# Fitting an antibody Fv to a small helical target

The starting design is an antibody Fv set against a mostly helical surface of the bacterial exodeoxyribonuclease 7 small subunit. Every structure and binding outcome here is a prediction from a modelled interface, not a measurement.

Target: MTKFNFEKAMERLEQIIDNLESGNLSLDESIKVFEEGVELSKKCYEKLSKAELKVKQLIKTDSGEFELGLFSEENQ

Starting design: VH: DVQLQESGPSLVKPSQTLSLTCSVTGDSVTSRIWSWIRKFPGNRLEYMGYVNRTGRKHYNPSLKSRISITRDTSKNQYYLDLNSVTTEDTATYYCANGGLAYWGQGTLVTVSA VL: DIVLTQSPATLSVTPGNSVSLSCRASQSISTELHWYQQKSHESPRLLIKAASTLESGIPSRFSGSGSGTDFTLSINSVETEDFGMYFCQQNYLRPPTFGGGTKLEIK

Computed backbone of the complex, before any changes:
Amino acid sequence: MTKFNFEKAMERLEQIIDNLESGNLSLDESIKVFEEGVELSKKCYEKLSKAELKVKQLIKTDSGEFELGLFSEENQ
Amino acid sequence: DVQLQESGPSLVKPSQTLSLTCSVTGDSVTSRIWSWIRKFPGNRLEYMGYVNRTGRKHYNPSLKSRISITRDTSKNQYYLDLNSVTTEDTATYYCANGGLAYWGQGTLVTVSA
Amino acid sequence: DIVLTQSPATLSVTPGNSVSLSCRASQSISTELHWYQQKSHESPRLLIKAASTLESGIPSRFSGSGSGTDFTLSINSVETEDFGMYFCQQNYLRPPTFGGGTKLEIK
């Protein structure tokens, strides 16, 4: 089973949008492509949510480790 | 009915910029995705890039630093600029919509000293 | 880039016979494979979109099949007007790419 690749998924989403806008797809093809887009969007959202959680965990470290929160508005 | 027509020079010298115009009739240049394709000697086709309805551009990475695609809504035209050409850019250039259902007639551009 | 490999490079056929042209993708492109015909001194003409959907105005002797990586264009009872180049093309991922083409010629 191929591991999910966020960057490739985003590229596919952008192409899906352009293909739907092209007007050359039949109704059945458009529905198929749209459903793929929805599924990829969900997987991308899940990946971003996991990355956000990991960043929050890094912000909580109090010894020698890198603190990403110093680069955000949260420290104000 | 959508019609596309390429125009521009048939001969360009190396290192110059190749500039082509596509005139669109039967639809607005802002209502579709518009693309440039070229066919090399030997029947190899290359998708060069496109501009979408919102004006966002996507270029073939092999051409990224040299290619520009722009639109002029008042003239209902879109353009190809290809910088720093070499003899390897000799090809027939086509304009087409993004779904490649409508094509211009093609214009041969030769790059030669 | 997604590579599309067409075979054979040249296909000789007597009018009235049927032929099949192959296009193989370097990775899955689902059904987002399109077929074009280009005759000498003409622009490409869209025949089949999305692997199997016949474009309006194209004769029913043309048909397409396949999904994933293996695709076929079939011409049932080839007519003299069908000779020329045939290209497959994908819009699954950027950049869009074309196959190398199959030349259909009279035997």

Numbering runs sequentially along each chain. Binder residues are marked VH or VL, and unmarked residues are the target's.

VH meets the acidic helical residues E14, D18 and E21 and the loop residue N24. CDR-L3 lies along R12, E14, Q15 and N19, while CDR-L1 and CDR-L2 reach E29, K32 and E36 on the next helix.

## Round 1: VH I33->L and VL K49->H

Problem: Does this variant weaken or strengthen the predicted association with the target?

Solution: Strengthens it, so it becomes the working design. VH L33 in CDR-H1 packs against D18, as isoleucine did. Framework residue VL 49 trades its contacts with N24 for a hydrogen bond to E29, a natural partner for histidine. Elsewhere, VH N52 and VH R53 gain polar contacts with E21. Either substitution could be responsible.

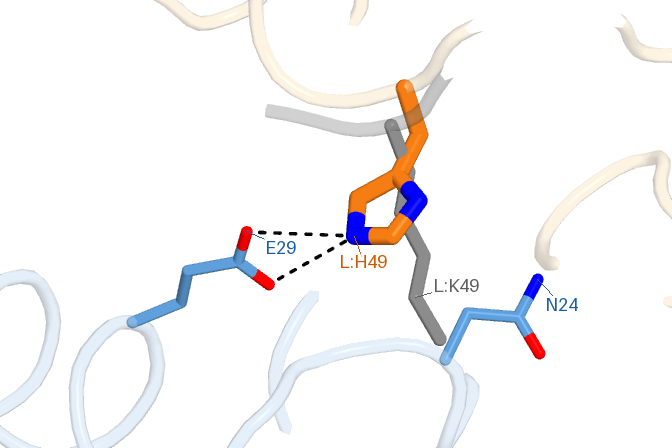
VL K49->H beside N24 and E29, with the old side chain gray, the new one orange and target residues blue. In every panel, a dashed line is a polar contact in that particular model; the text counts only contacts that most of the models share.

## Round 2: VL Q27->A and VL R94->K

Problem: After these substitutions, how well is the binder predicted to bind?

Solution: Probably less well than before. VL Q27 in CDR-L1 only grazed K8. VL R94 in CDR-L3 formed salt bridges with E14 and D18 and a backbone hydrogen bond to Q15, whereas lysine keeps only the D18 bridge. Arginine's broad charged group may be better at spanning two acids.

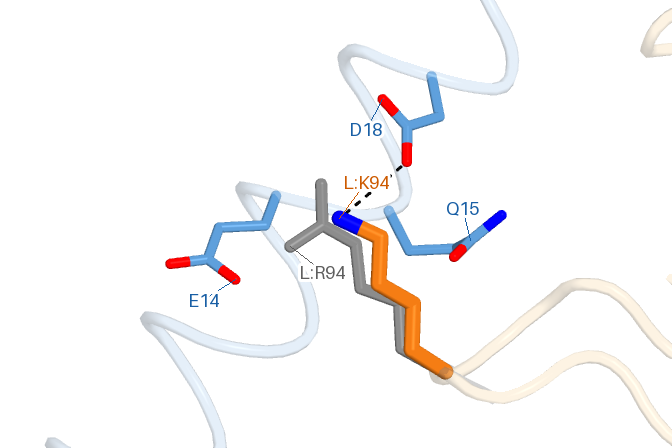
VL R94->K with E14, Q15 and D18.

## Round 3: VH L33->P, VH G98->I and VL N91->G

Problem: What would you expect if these were applied and tested against the target?

Solution: Expect weaker binding, likely. VH P33 packs on D18 and E21, and VH I98 in CDR-H3 on D18 and S22. But VL 91 in CDR-L3 loses its bond to Q15 and keeps only a backbone bond to N19. The added packing apparently cannot replace the lost hydrogen bonds.

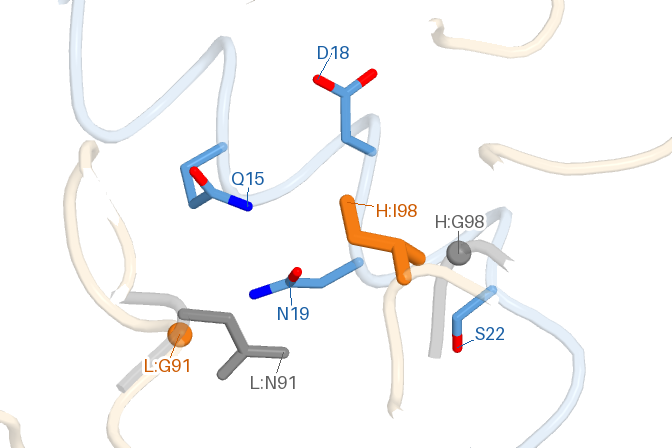
VL N91->G and VH G98->I with Q15, D18, N19 and S22.

## Round 4: VH G99->F, VL E32->P and VL N91->Y

Problem: Does this trio weaken or strengthen the modelled association?

Solution: Weakens it greatly, leaving no reliable pose. VH G99 in CDR-H3 bonded to N24 through its backbone, VL E32 in CDR-L1 to R12 and N19, and VL N91 to Q15 and N19. Two new aromatic rings may crowd these close contacts, and proline lacks glutamate's polar group.

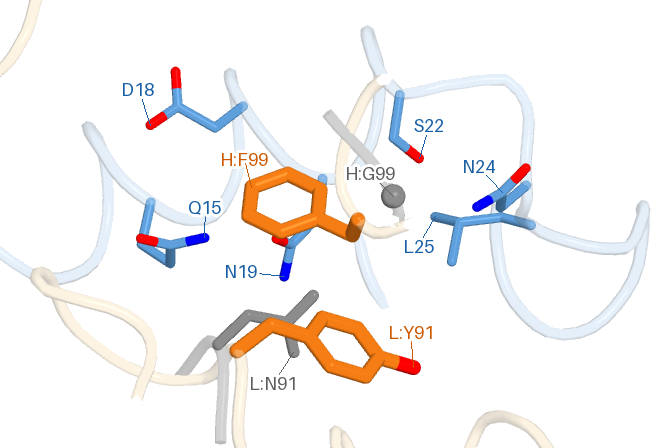
VL N91->Y and VH G99->F near Q15, N19, S22 and N24.

## Round 5: VL T53->F and VL R94->E

Problem: After this pair, how well should the binder bind?

Solution: Probably far less well, and its placement is uncertain. Phenylalanine cannot make the hydrogen bond that VL T53 in CDR-L2 gave E29. Glutamate at VL 94 would likely repel E14 and D18, which arginine attracted.

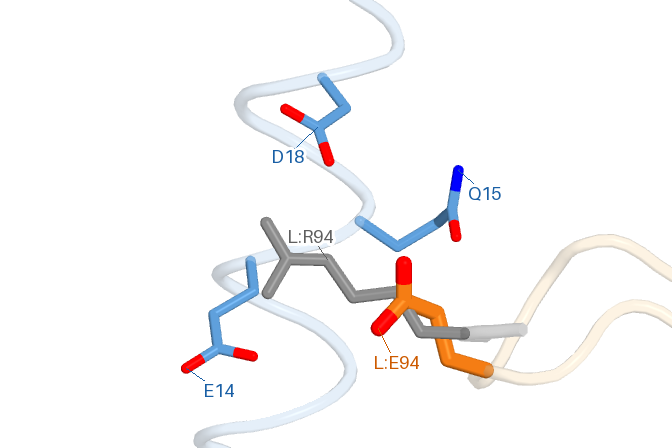
VL R94->E with E14, Q15 and D18.

## Round 6: VH L33->A, VH G98->N and VL N91->D

Problem: What would you expect from these three?

Solution: Expect much weaker binding, likely. VH A33 no longer holds D18, and VH N98 merely brushes it. VL D91 retains only a backbone bond to N19, perhaps because aspartate cannot donate a hydrogen bond as asparagine does. VH N52 and VH R53 also lose their bonds to E21.

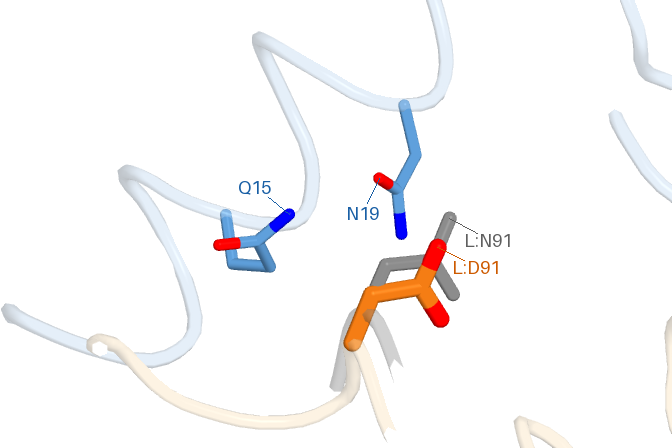
VL N91->D with Q15 and N19.

## Round 7: VL T31->V, VL A50->G and VL Y92->D

Problem: Do these weaken or strengthen the predicted association?

Solution: Weaken it sharply, with no dependable pose. VL T31 and VL A50 only skimmed K32 and E29. VL Y92 in CDR-L3 packed against R12 and bonded to it through the backbone, so losing that ring is a plausible cause.

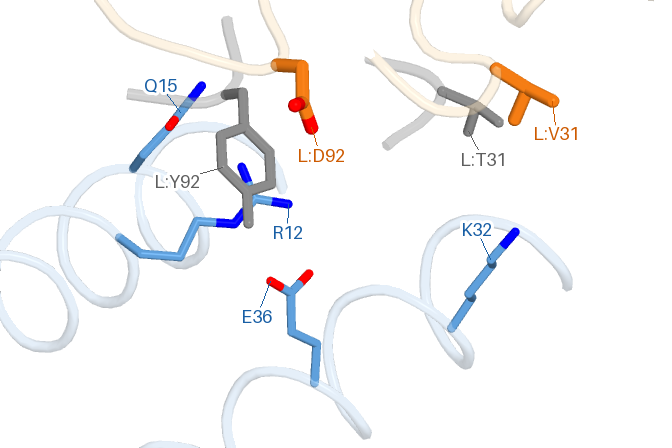
VL Y92->D and VL T31->V with R12, Q15, K32 and E36.

## Round 8: VH A101->V and VL E32->Y

Problem: After these substitutions, how well is the binder expected to bind?

Solution: Probably better than before, and both are carried forward. VH V101 in CDR-H3 packs against N24, which alanine hardly reached. VL 32 gives up a salt bridge with R12 and a bond to N19, but tyrosine hydrogen-bonds to R12 and packs on both R12 and V33. It also removes a negative charge beside E36. Packing and reduced repulsion may both help.

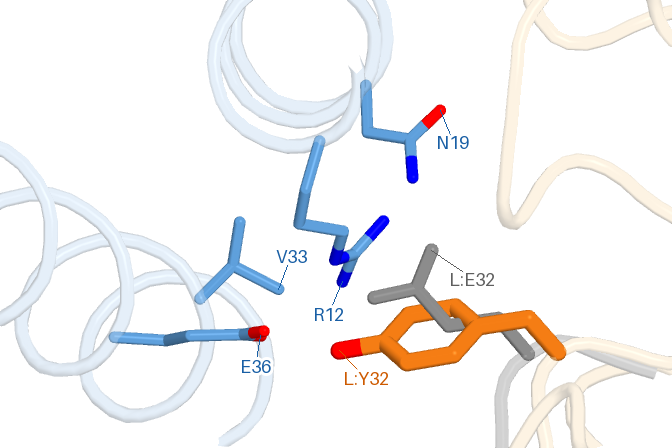
VL E32->Y with R12, N19, V33 and E36.

## Round 9: VL Y92->S and VL L93->E

Problem: What would you expect if this pair were tested?

Solution: Expect far weaker binding, with no trustworthy pose. Both CDR-L3 residues packed on R12, and VL L93 also on E11. Serine offers little surface, and glutamate would put like charge near E11.

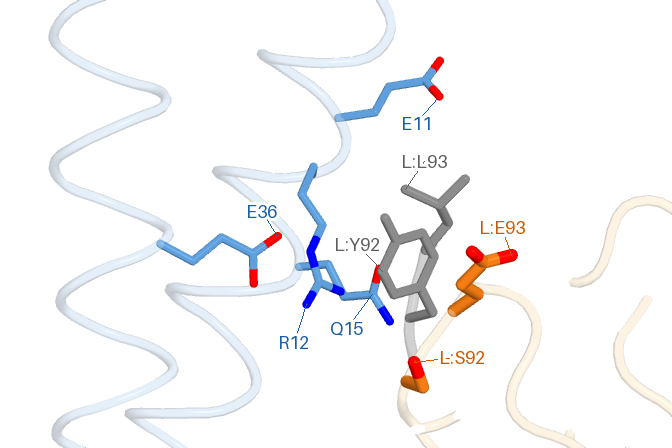
VL Y92->S and VL L93->E with E11, R12, Q15 and E36.

## Round 10: VL L93->E and VL R94->L

Problem: Does this variant weaken or strengthen the computed association?

Solution: Weakens it severely, and the model cannot settle on a pose. The leucine against E11 and R12 becomes an acid, and the arginine bridging E14 and D18 becomes uncharged. CDR-L3 probably turns too negative for this acidic face.

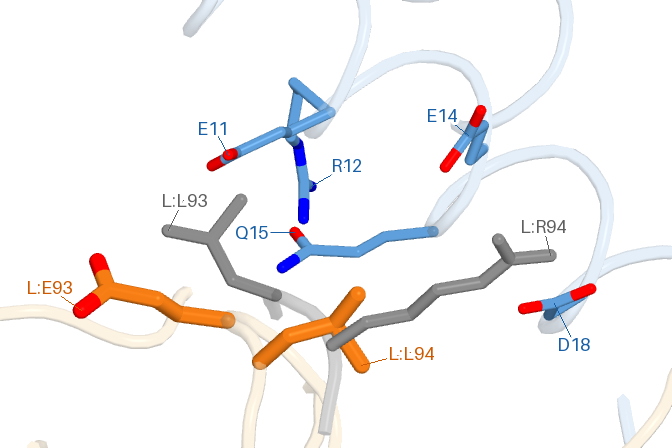
VL R94->L and VL L93->E with E11, R12, E14, Q15 and D18.

## Round 11: VH R53->K and VL Y32->D

Problem: After these two, how well should the binder bind?

Solution: Probably much less well. VH K53 in CDR-H2 rests against E21 without arginine's salt bridge. VL D32 gains a salt bridge with R12 and a bond to N19, but loses the ring's packing on R12 and V33, which may matter more.

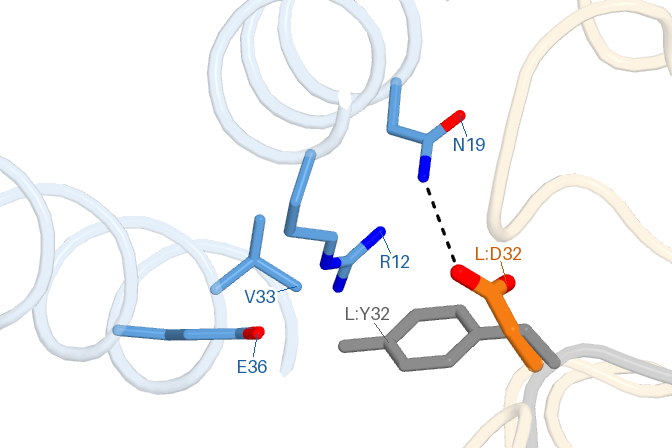
VL Y32->D with R12, N19, V33 and E36.

## Round 12: VH T54->N and VL Y32->D

Problem: What would you expect from this combination?

Solution: Expect much weaker binding, likely. VH 54 in CDR-H2 has no lasting target contact before or after. VL D32 bonds only to N19, and as in round 11, VH N52 loses its bond to E21 and VL N91 one to N19. The shared result points to the loss of tyrosine.

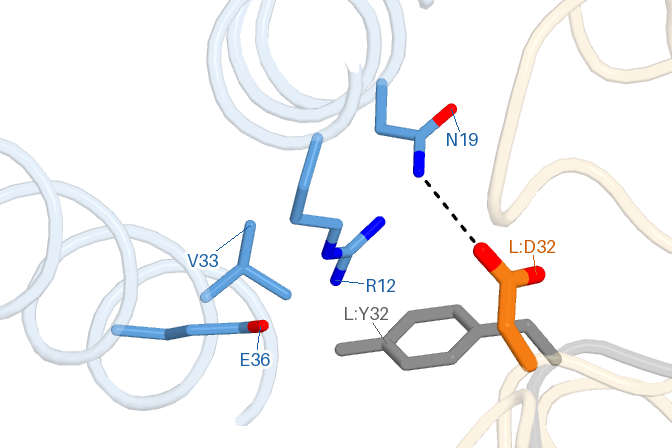
VL Y32->D among R12, N19, V33 and E36.

## Round 13: VH L33->R and VL Y92->E

Problem: Do these weaken or strengthen the predicted association?

Solution: Weaken it greatly, and no clear pose emerges. Arginine might seem suited to D18 and E21, where VH L33 packed, but could be too long. Its effect cannot be separated from removing the VL Y92 ring from R12.

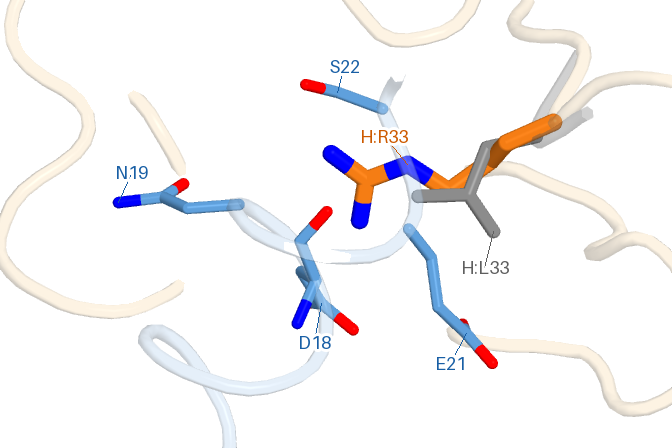
VH L33->R, laid onto the earlier design's pose, with D18, N19, E21 and S22.

## Round 14: VH G99->L and VL N91->G

Problem: After this pair, how well is the binder predicted to bind?

Solution: Probably far less well, with its position unresolved. VH G99 lay lightly against S22 and N24, where leucine may not fit. Glycine at VL 91 removes the amide that bonded to N19.

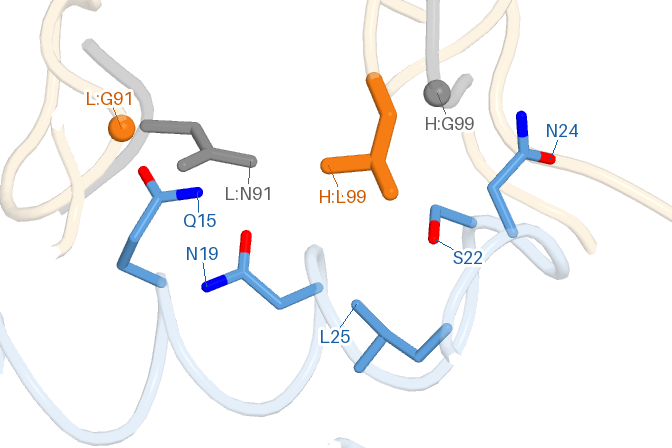
VL N91->G and VH G99->L near Q15, N19, S22 and N24.

## Round 15: VH R56->N and VH G99->V

Problem: What would you expect if these were applied?

Solution: Expect far weaker binding, without a credible pose. VH R56 in CDR-H2 has no stable contact in the working design, so suspicion falls on VH 99. As with phenylalanine and leucine, valine may need room beside S22 and N24 or disturb a turn that glycine permits.

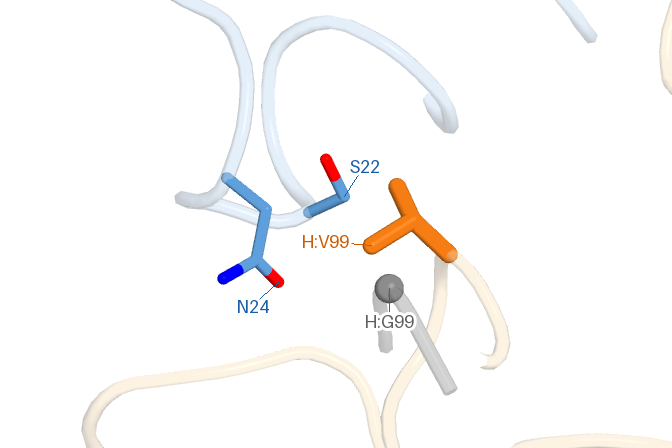
VH G99->V with S22 and N24.

## Round 16: VH Y50->F, VH H58->Y and VL P96->L

Problem: Does this trio weaken or strengthen the modelled association?

Solution: Strengthens it, and all three are kept. VH F50 in CDR-H2 still packs on D18 but loses tyrosine's hydrogen bond. VH 58 stays clear of the target, and VL 96 in CDR-L3 still only brushes Q15. These contacts do not explain the gain.

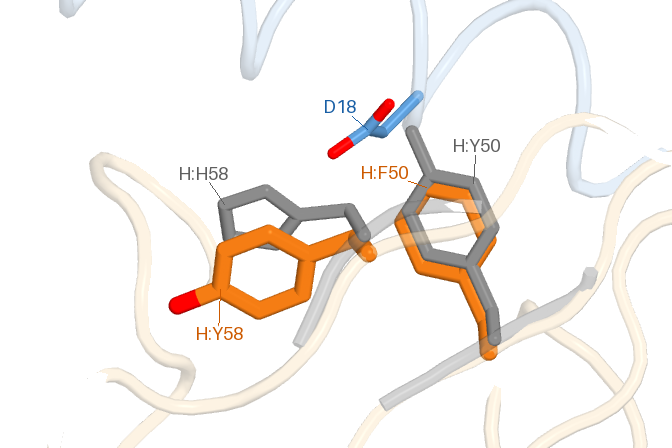
VH Y50->F and VH H58->Y with D18.

## What this target wants from a binder

The best design combines rounds 1, 8 and 16. It is predicted to bind far better than the start, with moderate confidence in its interface.

Final design: VH: DVQLQESGPSLVKPSQTLSLTCSVTGDSVTSRLWSWIRKFPGNRLEYMGFVNRTGRKYYNPSLKSRISITRDTSKNQYYLDLNSVTTEDTATYYCANGGLVYWGQGTLVTVSA VL: DIVLTQSPATLSVTPGNSVSLSCRASQSISTYLHWYQQKSHESPRLLIHAASTLESGIPSRFSGSGSGTDFTLSINSVETEDFGMYFCQQNYLRPLTFGGGTKLEIK

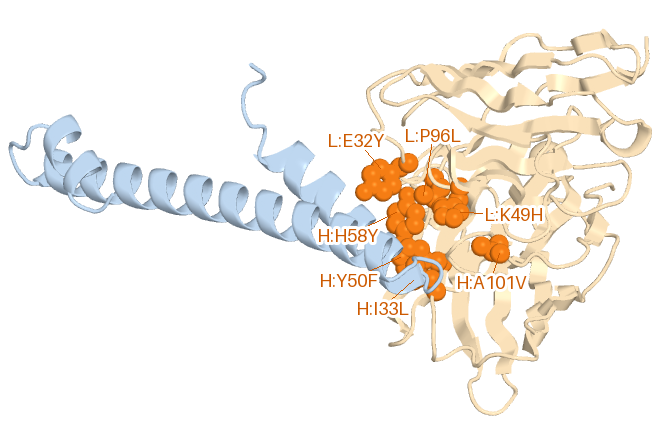
The whole final complex, with the target pale blue, the binder pale orange and side chains that differ from the start as orange spheres.

The predictions favor surrounding R12 with large, uncharged side chains: tyrosines at VL 32 and VL 92, and leucine at VL 93. They favor arginine at VL 94 to bridge E14 and D18, asparagine at VL 91 for N19, and histidine at VL 49 for E29. On VH, they favor leucine at 33 and phenylalanine at 50 against D18, asparagine at 52 for E21, and glycine at 99 and valine at 101 beside N24.

They argue against acids at VL 32 or VL 91 to 94, even near the positive R12, and against bulk at VH 99. Because every round combines substitutions, each single-position preference remains an inference.